Side chains at a nanobody interface with ATP synthase subunit epsilon

The target was the epsilon subunit of F1 ATP synthase from Bacteroidota, part of the enzyme's central stalk.

Target sequence: MILKVISAQGILFQGEVDSVTLPGTEGEFTVLRNHASLISTLEPGTVTYHHDGRSGEVQVNGGIVDVDNNVVSVCIY

Starting nanobody: EVQVVESGGGLVQPGGSLRLSCAASGFDVSKFIAGMAWYRQAPGNQHERVAIILLYDYTKYPDSVKGRFTISRDNAKNTGYLQMNSLKSEDTAVYYCARILINRATLKPSYYWGQGTQVTVSS

This is the structural model for those sequences.
Amino acid sequence: MILKVISAQGILFQGEVDSVTLPGTEGEFTVLRNHASLISTLEPGTVTYHHDGRSGEVQVNGGIVDVDNNVVSVCIY
Amino acid sequence: EVQVVESGGGLVQPGGSLRLSCAASGFDVSKFIAGMAWYRQAPGNQHERVAIILLYDYTKYPDSVKGRFTISRDNAKNTGYLQMNSLKSEDTAVYYCARILINRATLKPSYYWGQGTQVTVSS
């Protein structure tokens, strides 16, 4: 599964991940491989991702997430 | 009231091109963050998203149309476009424009759909 985090300044992160946890406006949610398609909004918080036992975080002030065909695209403010 | 109107559909031969338009009105653009997507539905099939444009003009396409379809927009005219090149018979469908409006104050999305425009690819 591919995670892209895009800001006004450019791509903050792009890489293969096993999971992504996102601060949705209706609650925190986690995306795994073969997740159903969705478009959702994010509130201020932390995007957390894991790959092969390693993890990373991106602090966000909100944004839009599009999950489709194992590509998680996060456009942040 | 928000209005979304598609245009530009029609009959075209395989290998041809069409440009669809998606005109929107009835909202204050300064109050919203705007995204746009194009969907299609052929008889007997489920809806398929063929393009989306998000913040910073970030775009995504499924493999079925990648390299052939291009989504774009002209914010001054509040109009979006889908350029469809190298059309194939399997591209025959009703194409729908969806506007994704996110309120800057609440971050709540609202979705607005047009009526659809028919694209027919036939020799």

The site lay mostly on beta strands. The target offered nonpolar surface at I6, I39, I64, C75 and I76, with Y77 in an adjoining loop, alongside polar T41 and S73 and acidic E43, D66 and D68. The binder met it with all three of its CDR loops and with framework residue R49.

All structures and binding changes here were predicted by computation, and none was observed. Each mutant was made from the best design so far, the incumbent, and compared with it.

1. Y56L replaced a CDR2 tyrosine that lay against target I6, S7, A8 and I76 and hydrogen-bonded to the I76 backbone. The model said that this weakened the interface, so the start remained the incumbent. Leucine kept I6, S7 and A8 but lost I76, probably for want of tyrosine's reach and hydroxyl.

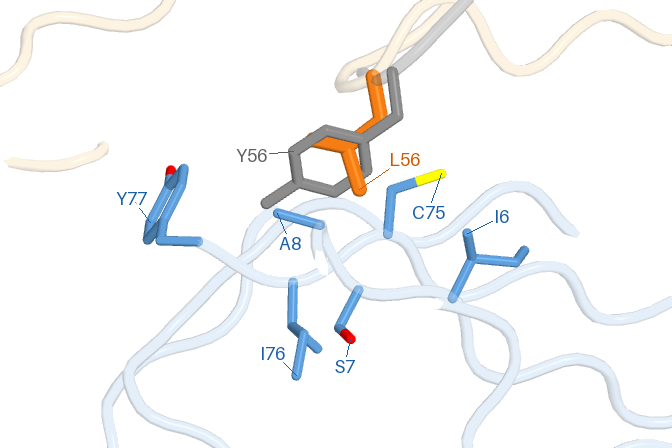
Y56L near target I6, S7, A8 and I76, with the old side chain gray, the new one orange and target residues blue. Dashes in these pictures mark polar contacts in a single prediction; some don't hold up in repeat predictions, and the text doesn't count them.

2. L55W+Y111W changed a CDR2 leucine resting on target I64, C75 and Y77, and a CDR3 tyrosine that grazed target I39. Bearing both, the binder was predicted to bind less strongly. W55 added target G63 and I76, and W111 settled against I39, so lost contacts did not explain the result.

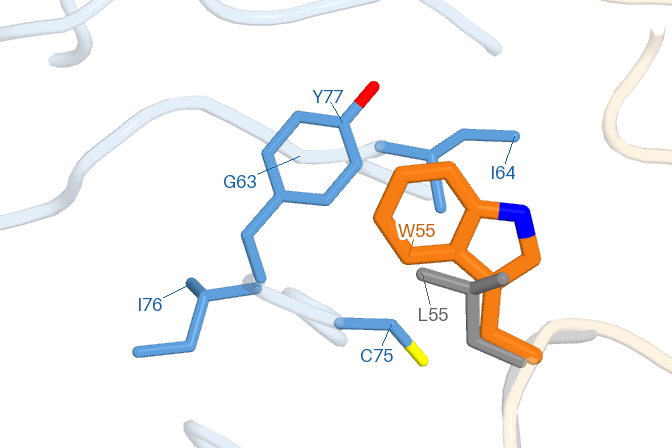
L55W beside target G63, I64, C75, I76 and Y77.

3. I33R+Y111F altered the CDR1 residue touching target Y77 and the tyrosine skimming target I39. Predicted affinity improved, and this mutant became the incumbent. R33 still met Y77, while F111 made fuller contact with I39. A ring without a hydroxyl may have suited that nonpolar neighbor, but neither mutation was tested alone.

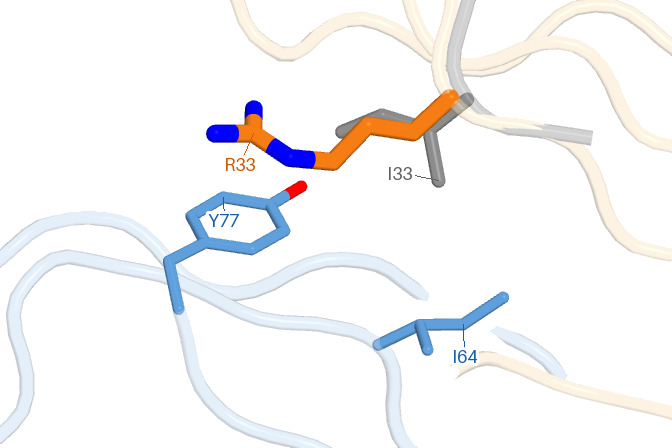
I33R beside target I64 and Y77.

4. L54K put a charge where a CDR2 leucine touched target C75. The computed verdict on binding was much worse. The binder could not be placed reliably, perhaps because burying lysine's charge at a nonpolar contact was too costly.

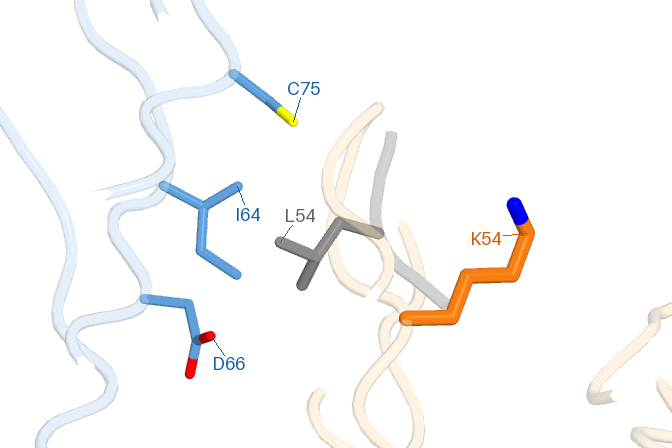
L54K, laid onto the incumbent's pose, near target I64, D66 and C75.

5. L54S+L55F+Y56H changed the CDR2 stretch covering target I6 to A8, I64 and C75 to Y77. The prediction made it a likely large setback. No dependable arrangement of the complex emerged. Loss of nonpolar surface at binder positions 54 and 56 was one plausible cause.

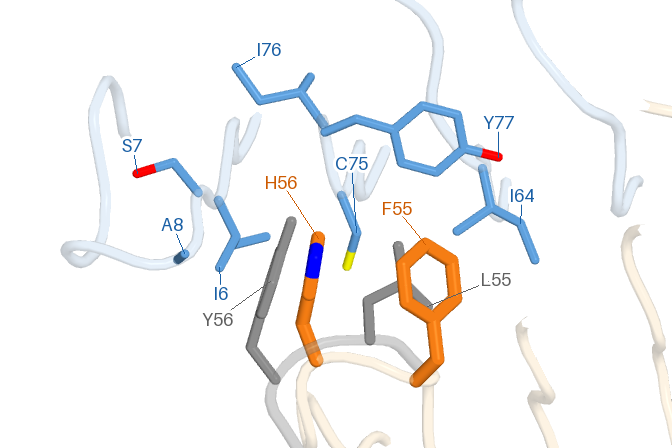
Y56H and L55F, laid onto the incumbent's pose, near target I6, I64, C75 and Y77.

6. K60Y replaced a CDR2 lysine that formed a salt bridge with target D66 and hydrogen bonds to S73 and the D66 and V71 backbones. According to the model, the interface weakened greatly. Y60 touched only target V71, suggesting that a neutral ring could not stand in for an ammonium group among these oxygens.

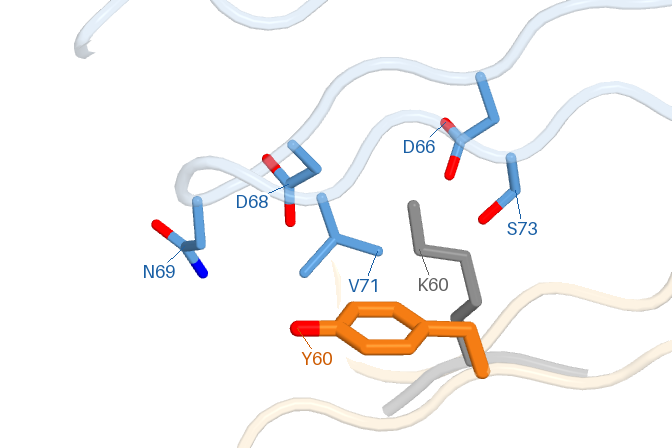
K60Y among target D66, V71 and S73.

7. I52Y+Y56L+K60R altered CDR2 residues that met target I39, the patch around I6 and I76, and the oxygens around D66, respectively. With these substitutions, the binder was expected to bind far less strongly. Its placement was uncertain, leaving no contacts to interpret. Y56L had already cost something alone, and the bulkier Y52 and R60 may have added to that.

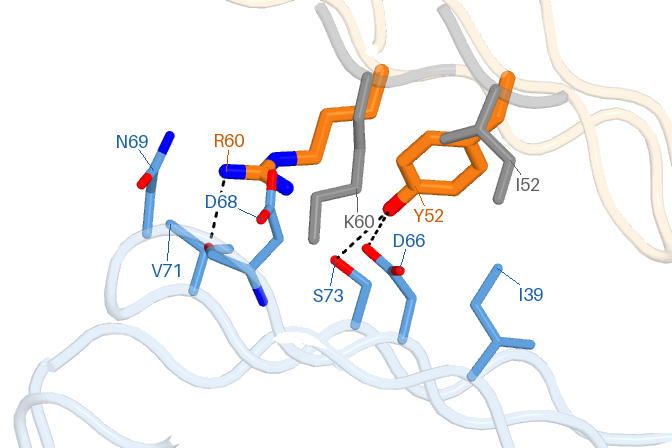
K60R and I52Y with target I39, D66, V71 and S73.

8. R33Y+L55F+K60N changed both binder residues touching target Y77, along with the lysine paired with target D66. Modelled affinity fell sharply. Y33 and F55 kept the same partners, but N60 made only a hydrogen bond to D66, and CDR3 lost contacts at target T41 and I39. The missing salt bridge was a likely contributor, as with K60Y.

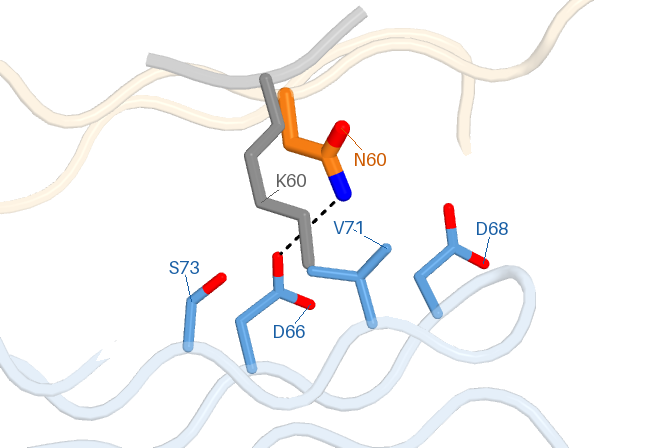
K60N near target D66, V71 and S73.

9. Y56M put a flexible chain in place of the ring spanning target I6, S7, A8, C75 and I76. Binding was judged by the model to be much worse. Methionine retained only S7 and A8. Like leucine, it lacked the hydrogen bond to I76, but it also gave up I6, which may explain the heavier penalty.

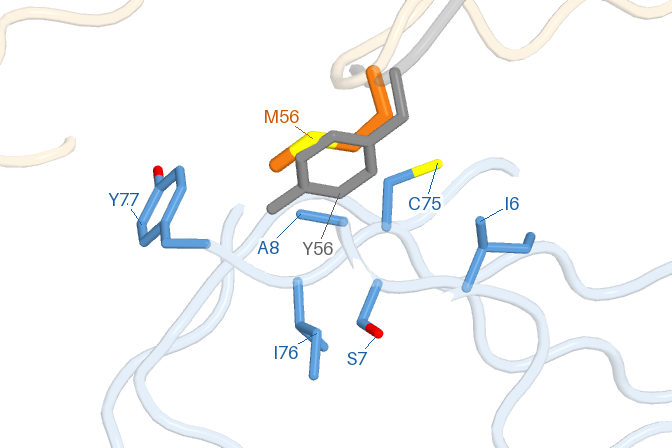
Y56M beside target I6, S7, A8 and I76.

10. R33V+I52F+L55I changed the binder's contacts with target Y77, I39 and the I64, C75 and Y77 patch, respectively. It was predicted to be a setback. V33 only brushed I64 and Y77, F52 added target D66, and I55 kept leucine's partners, while binder P109 left target T41. Thinner cover of Y77 or a nonpolar ring beside an acid could have contributed.

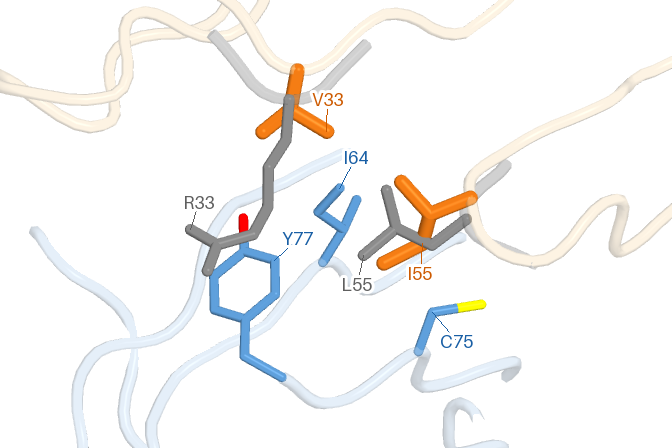
L55I and R33V with target I64, C75 and Y77.

11. R33K+K60S+F111M replaced residues engaging target Y77, the D66 region and I39. The model indicated a weaker interface. K33 still reached Y77, but neither S60 nor M111 held a lasting contact, so those two losses were the likelier causes.

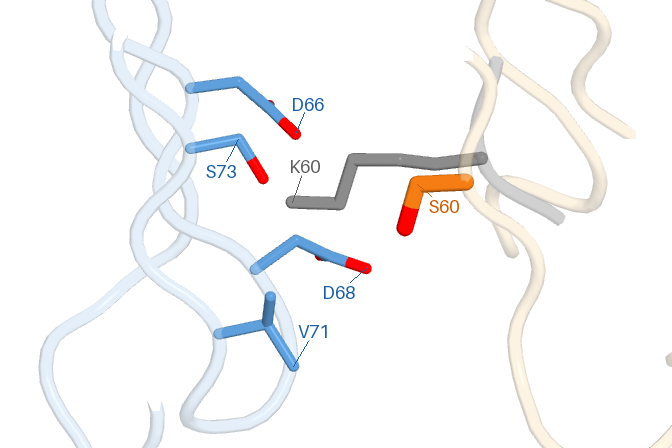
K60S near target D66, V71 and S73.

12. L54I+L107I+F111Y changed the leucine on target C75, a CDR3 leucine whose backbone hydrogen-bonded to target T41, and the ring on target I39. Carrying these, the binder was computed to bind less strongly. Both isoleucines preserved the old contacts, and I107 added target T25, but Y111 scarcely reached I39. This fitted a preference for F111 without isolating it.

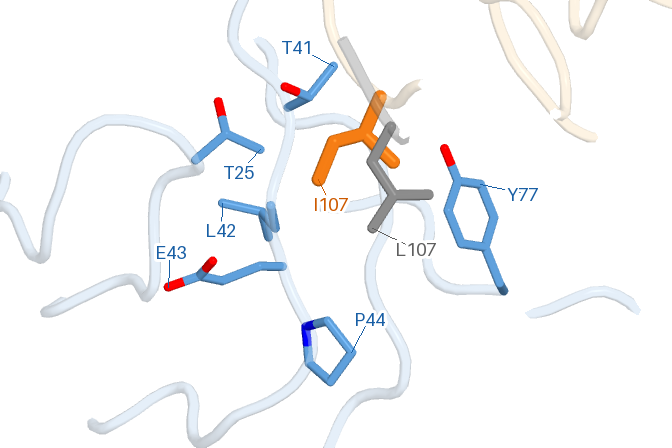
L107I near target T25, T41 and E43.

13. I102V shortened a CDR3 side chain lying against target T41 and I64. Predicted affinity rose, and the new incumbent carried I33R+I102V+Y111F. Valine touched the same residues, so the contacts did not explain the gain.

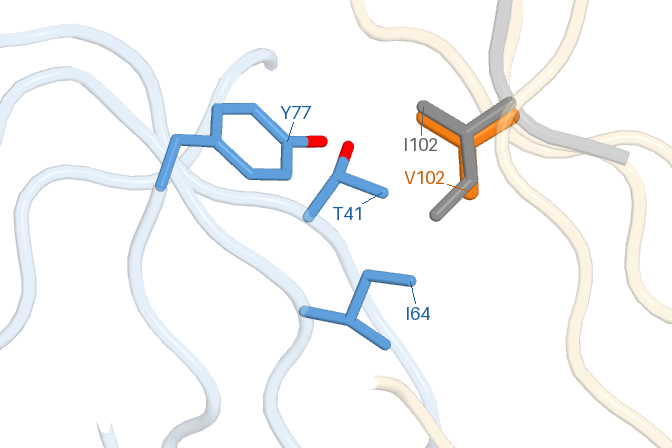
I102V beside target T41 and I64.

14. L55V+Y56D altered the CDR2 pair covering target I6 to A8, I64 and C75 to Y77. The predicted verdict was far poorer binding. The model settled on no trustworthy complex. Shorter side chains, one of them charged, probably matched this largely nonpolar surface badly.

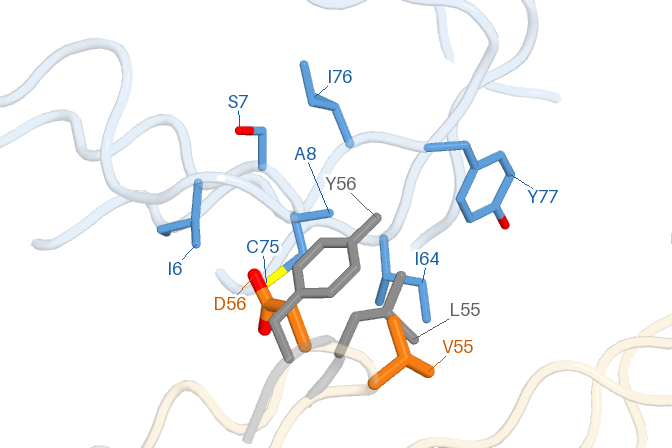
Y56D and L55V, laid onto the incumbent's pose, near target I6, I64, I76 and Y77.

15. R33L+K108N removed two positive charges, the arginine on target Y77 and a CDR3 lysine salt-bridged to target E26. A large setback was the expected result. L33 kept Y77, whereas N108 found no stable partner, and binder L107 shifted from target E43 to Y77. Reduced attraction to an acidic target was a reasonable explanation, though the two mutations could not be separated.

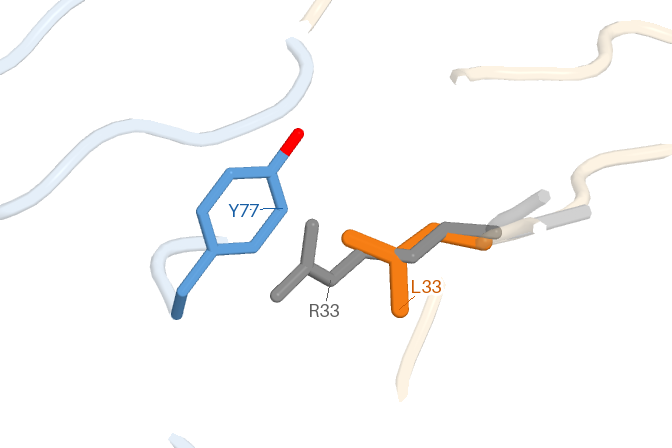
R33L beside target Y77.

16. L55Y+L107T+F111L changed the leucine on target I64, C75 and Y77, the leucine at target T41 and E43, and the ring on target I39. The model reported a much weaker interface. Y55 kept its neighbors, but T107 held only the backbone bond to T41 and L111 lost I39. Binder V102 and K108 also parted from target I64 and E26, suggesting a general loosening of CDR3.

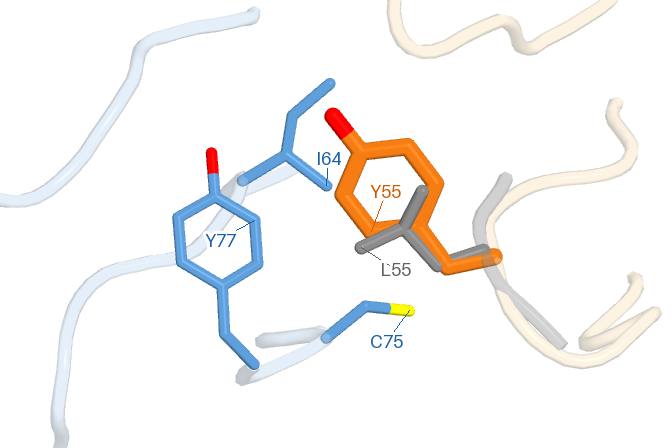
L55Y with target I64, C75 and Y77.

17. I52A+K108S+P109H replaced residues contacting target I39, E26 and T41, respectively. So substituted, the binder was predicted to bind much less strongly. H109 hydrogen-bonded to target T25 and T41, but A52 and S108 made no persistent contact, and binder L107 lost its backbone bond to T41. The new bonds apparently did not repay these losses.

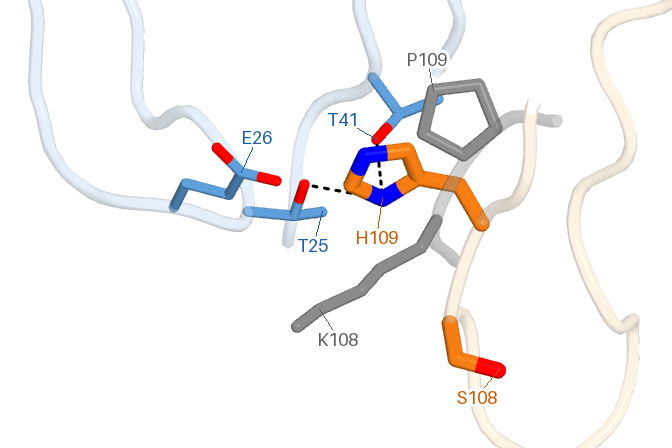
P109H and K108S near target T25, E26 and T41.

18. V102I+L107N+P109L changed three CDR3 residues around target T41, with V102 also touching target I64 and L107 target E43. Computed affinity improved, making this mutant the incumbent. I102 kept valine's partners. N107 retained the backbone bond to T41 and added hydrogen bonds to target E43, Y77 and the L42 backbone, while L109 spread over target I39, S40, T41 and I64. Together these gains probably outweighed the loss of the K108 salt bridge and of binder I52 and I100 contacts with I39.

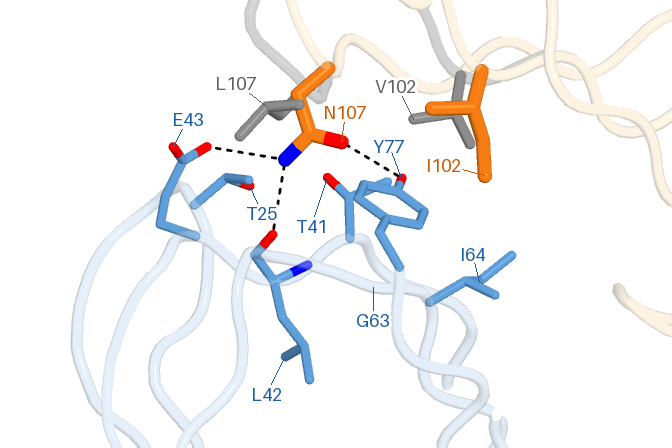
L107N and V102I among target T41, L42, E43, I64 and Y77.

19. Y56L, now in the new incumbent, replaced the tyrosine that covered target I6, S7, A8, C75 and I76 and bonded to the I76 backbone. It was again a likely setback in the model. Leucine retained only I6, S7 and A8. Although binder N107 gained a hydrogen bond to target T25, the remodelled CDR3 apparently had not made the tyrosine dispensable.

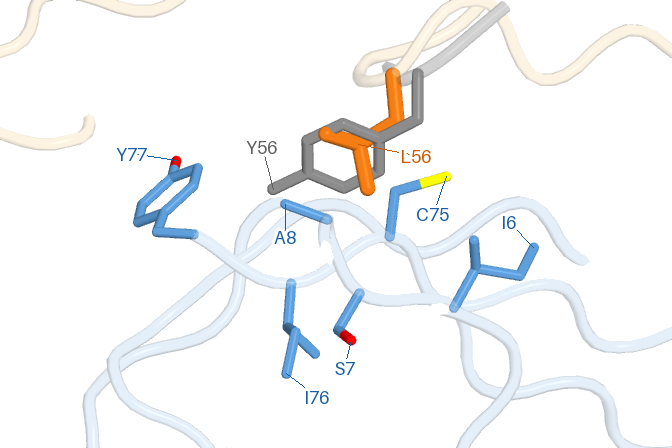
Y56L beside target I6, S7, A8, C75 and I76.

The best design overall was mutant 18, which differed from the start by I33R+L107N+P109L+Y111F. Its predicted binding was far better than the start's, and its interface was modelled with confidence.

Final sequence: EVQVVESGGGLVQPGGSLRLSCAASGFDVSKFRAGMAWYRQAPGNQHERVAIILLYDYTKYPDSVKGRFTISRDNAKNTGYLQMNSLKSEDTAVYYCARILINRATNKLSFYWGQGTQVTVSS

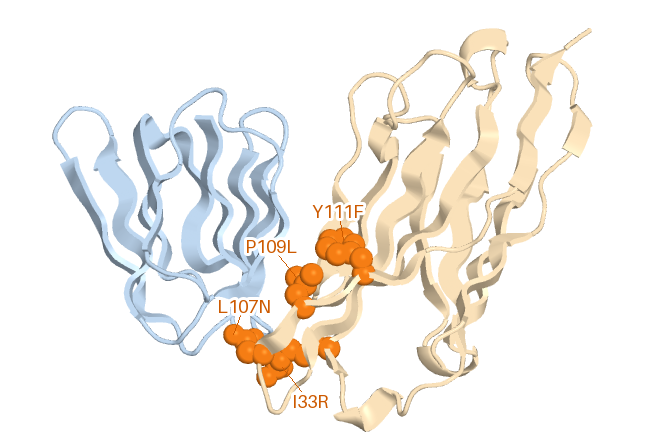
The final complex, with the target pale blue, the binder pale orange and side chains that differ from the start as orange spheres.

The predictions favored a binder anchored by CDR2, where single mutations gave the clearest evidence. Position 54 was best served by a nonpolar leucine against target C75, position 56 by a tyrosine reaching from target I6 to the I76 backbone, and position 60 by a lysine among target D66, V71 and S73. Binder L55 covered target I64, C75 and Y77, and every mutant replacing it fared worse, though always with other mutations present. Binder R49, paired with target D66 and D68, and Y58, bonded to target S73, were never varied.

Outside CDR2, the favored combination had arginine at binder position 33 against target Y77, asparagine at 107 hydrogen-bonding around target T41 to E43, and nonpolar leucine at 109 and phenylalanine at 111 over target I39. These were supported only in groups. Position 102 accommodated a branched aliphatic residue, with valine ahead in the one direct comparison and isoleucine in the best design. The predictions argued against putting charge on the nonpolar CDR2 contacts, replacing Y56 or giving up the K60 salt bridge, and added bulk or new hydrogen bonds did not by themselves ensure better computed binding.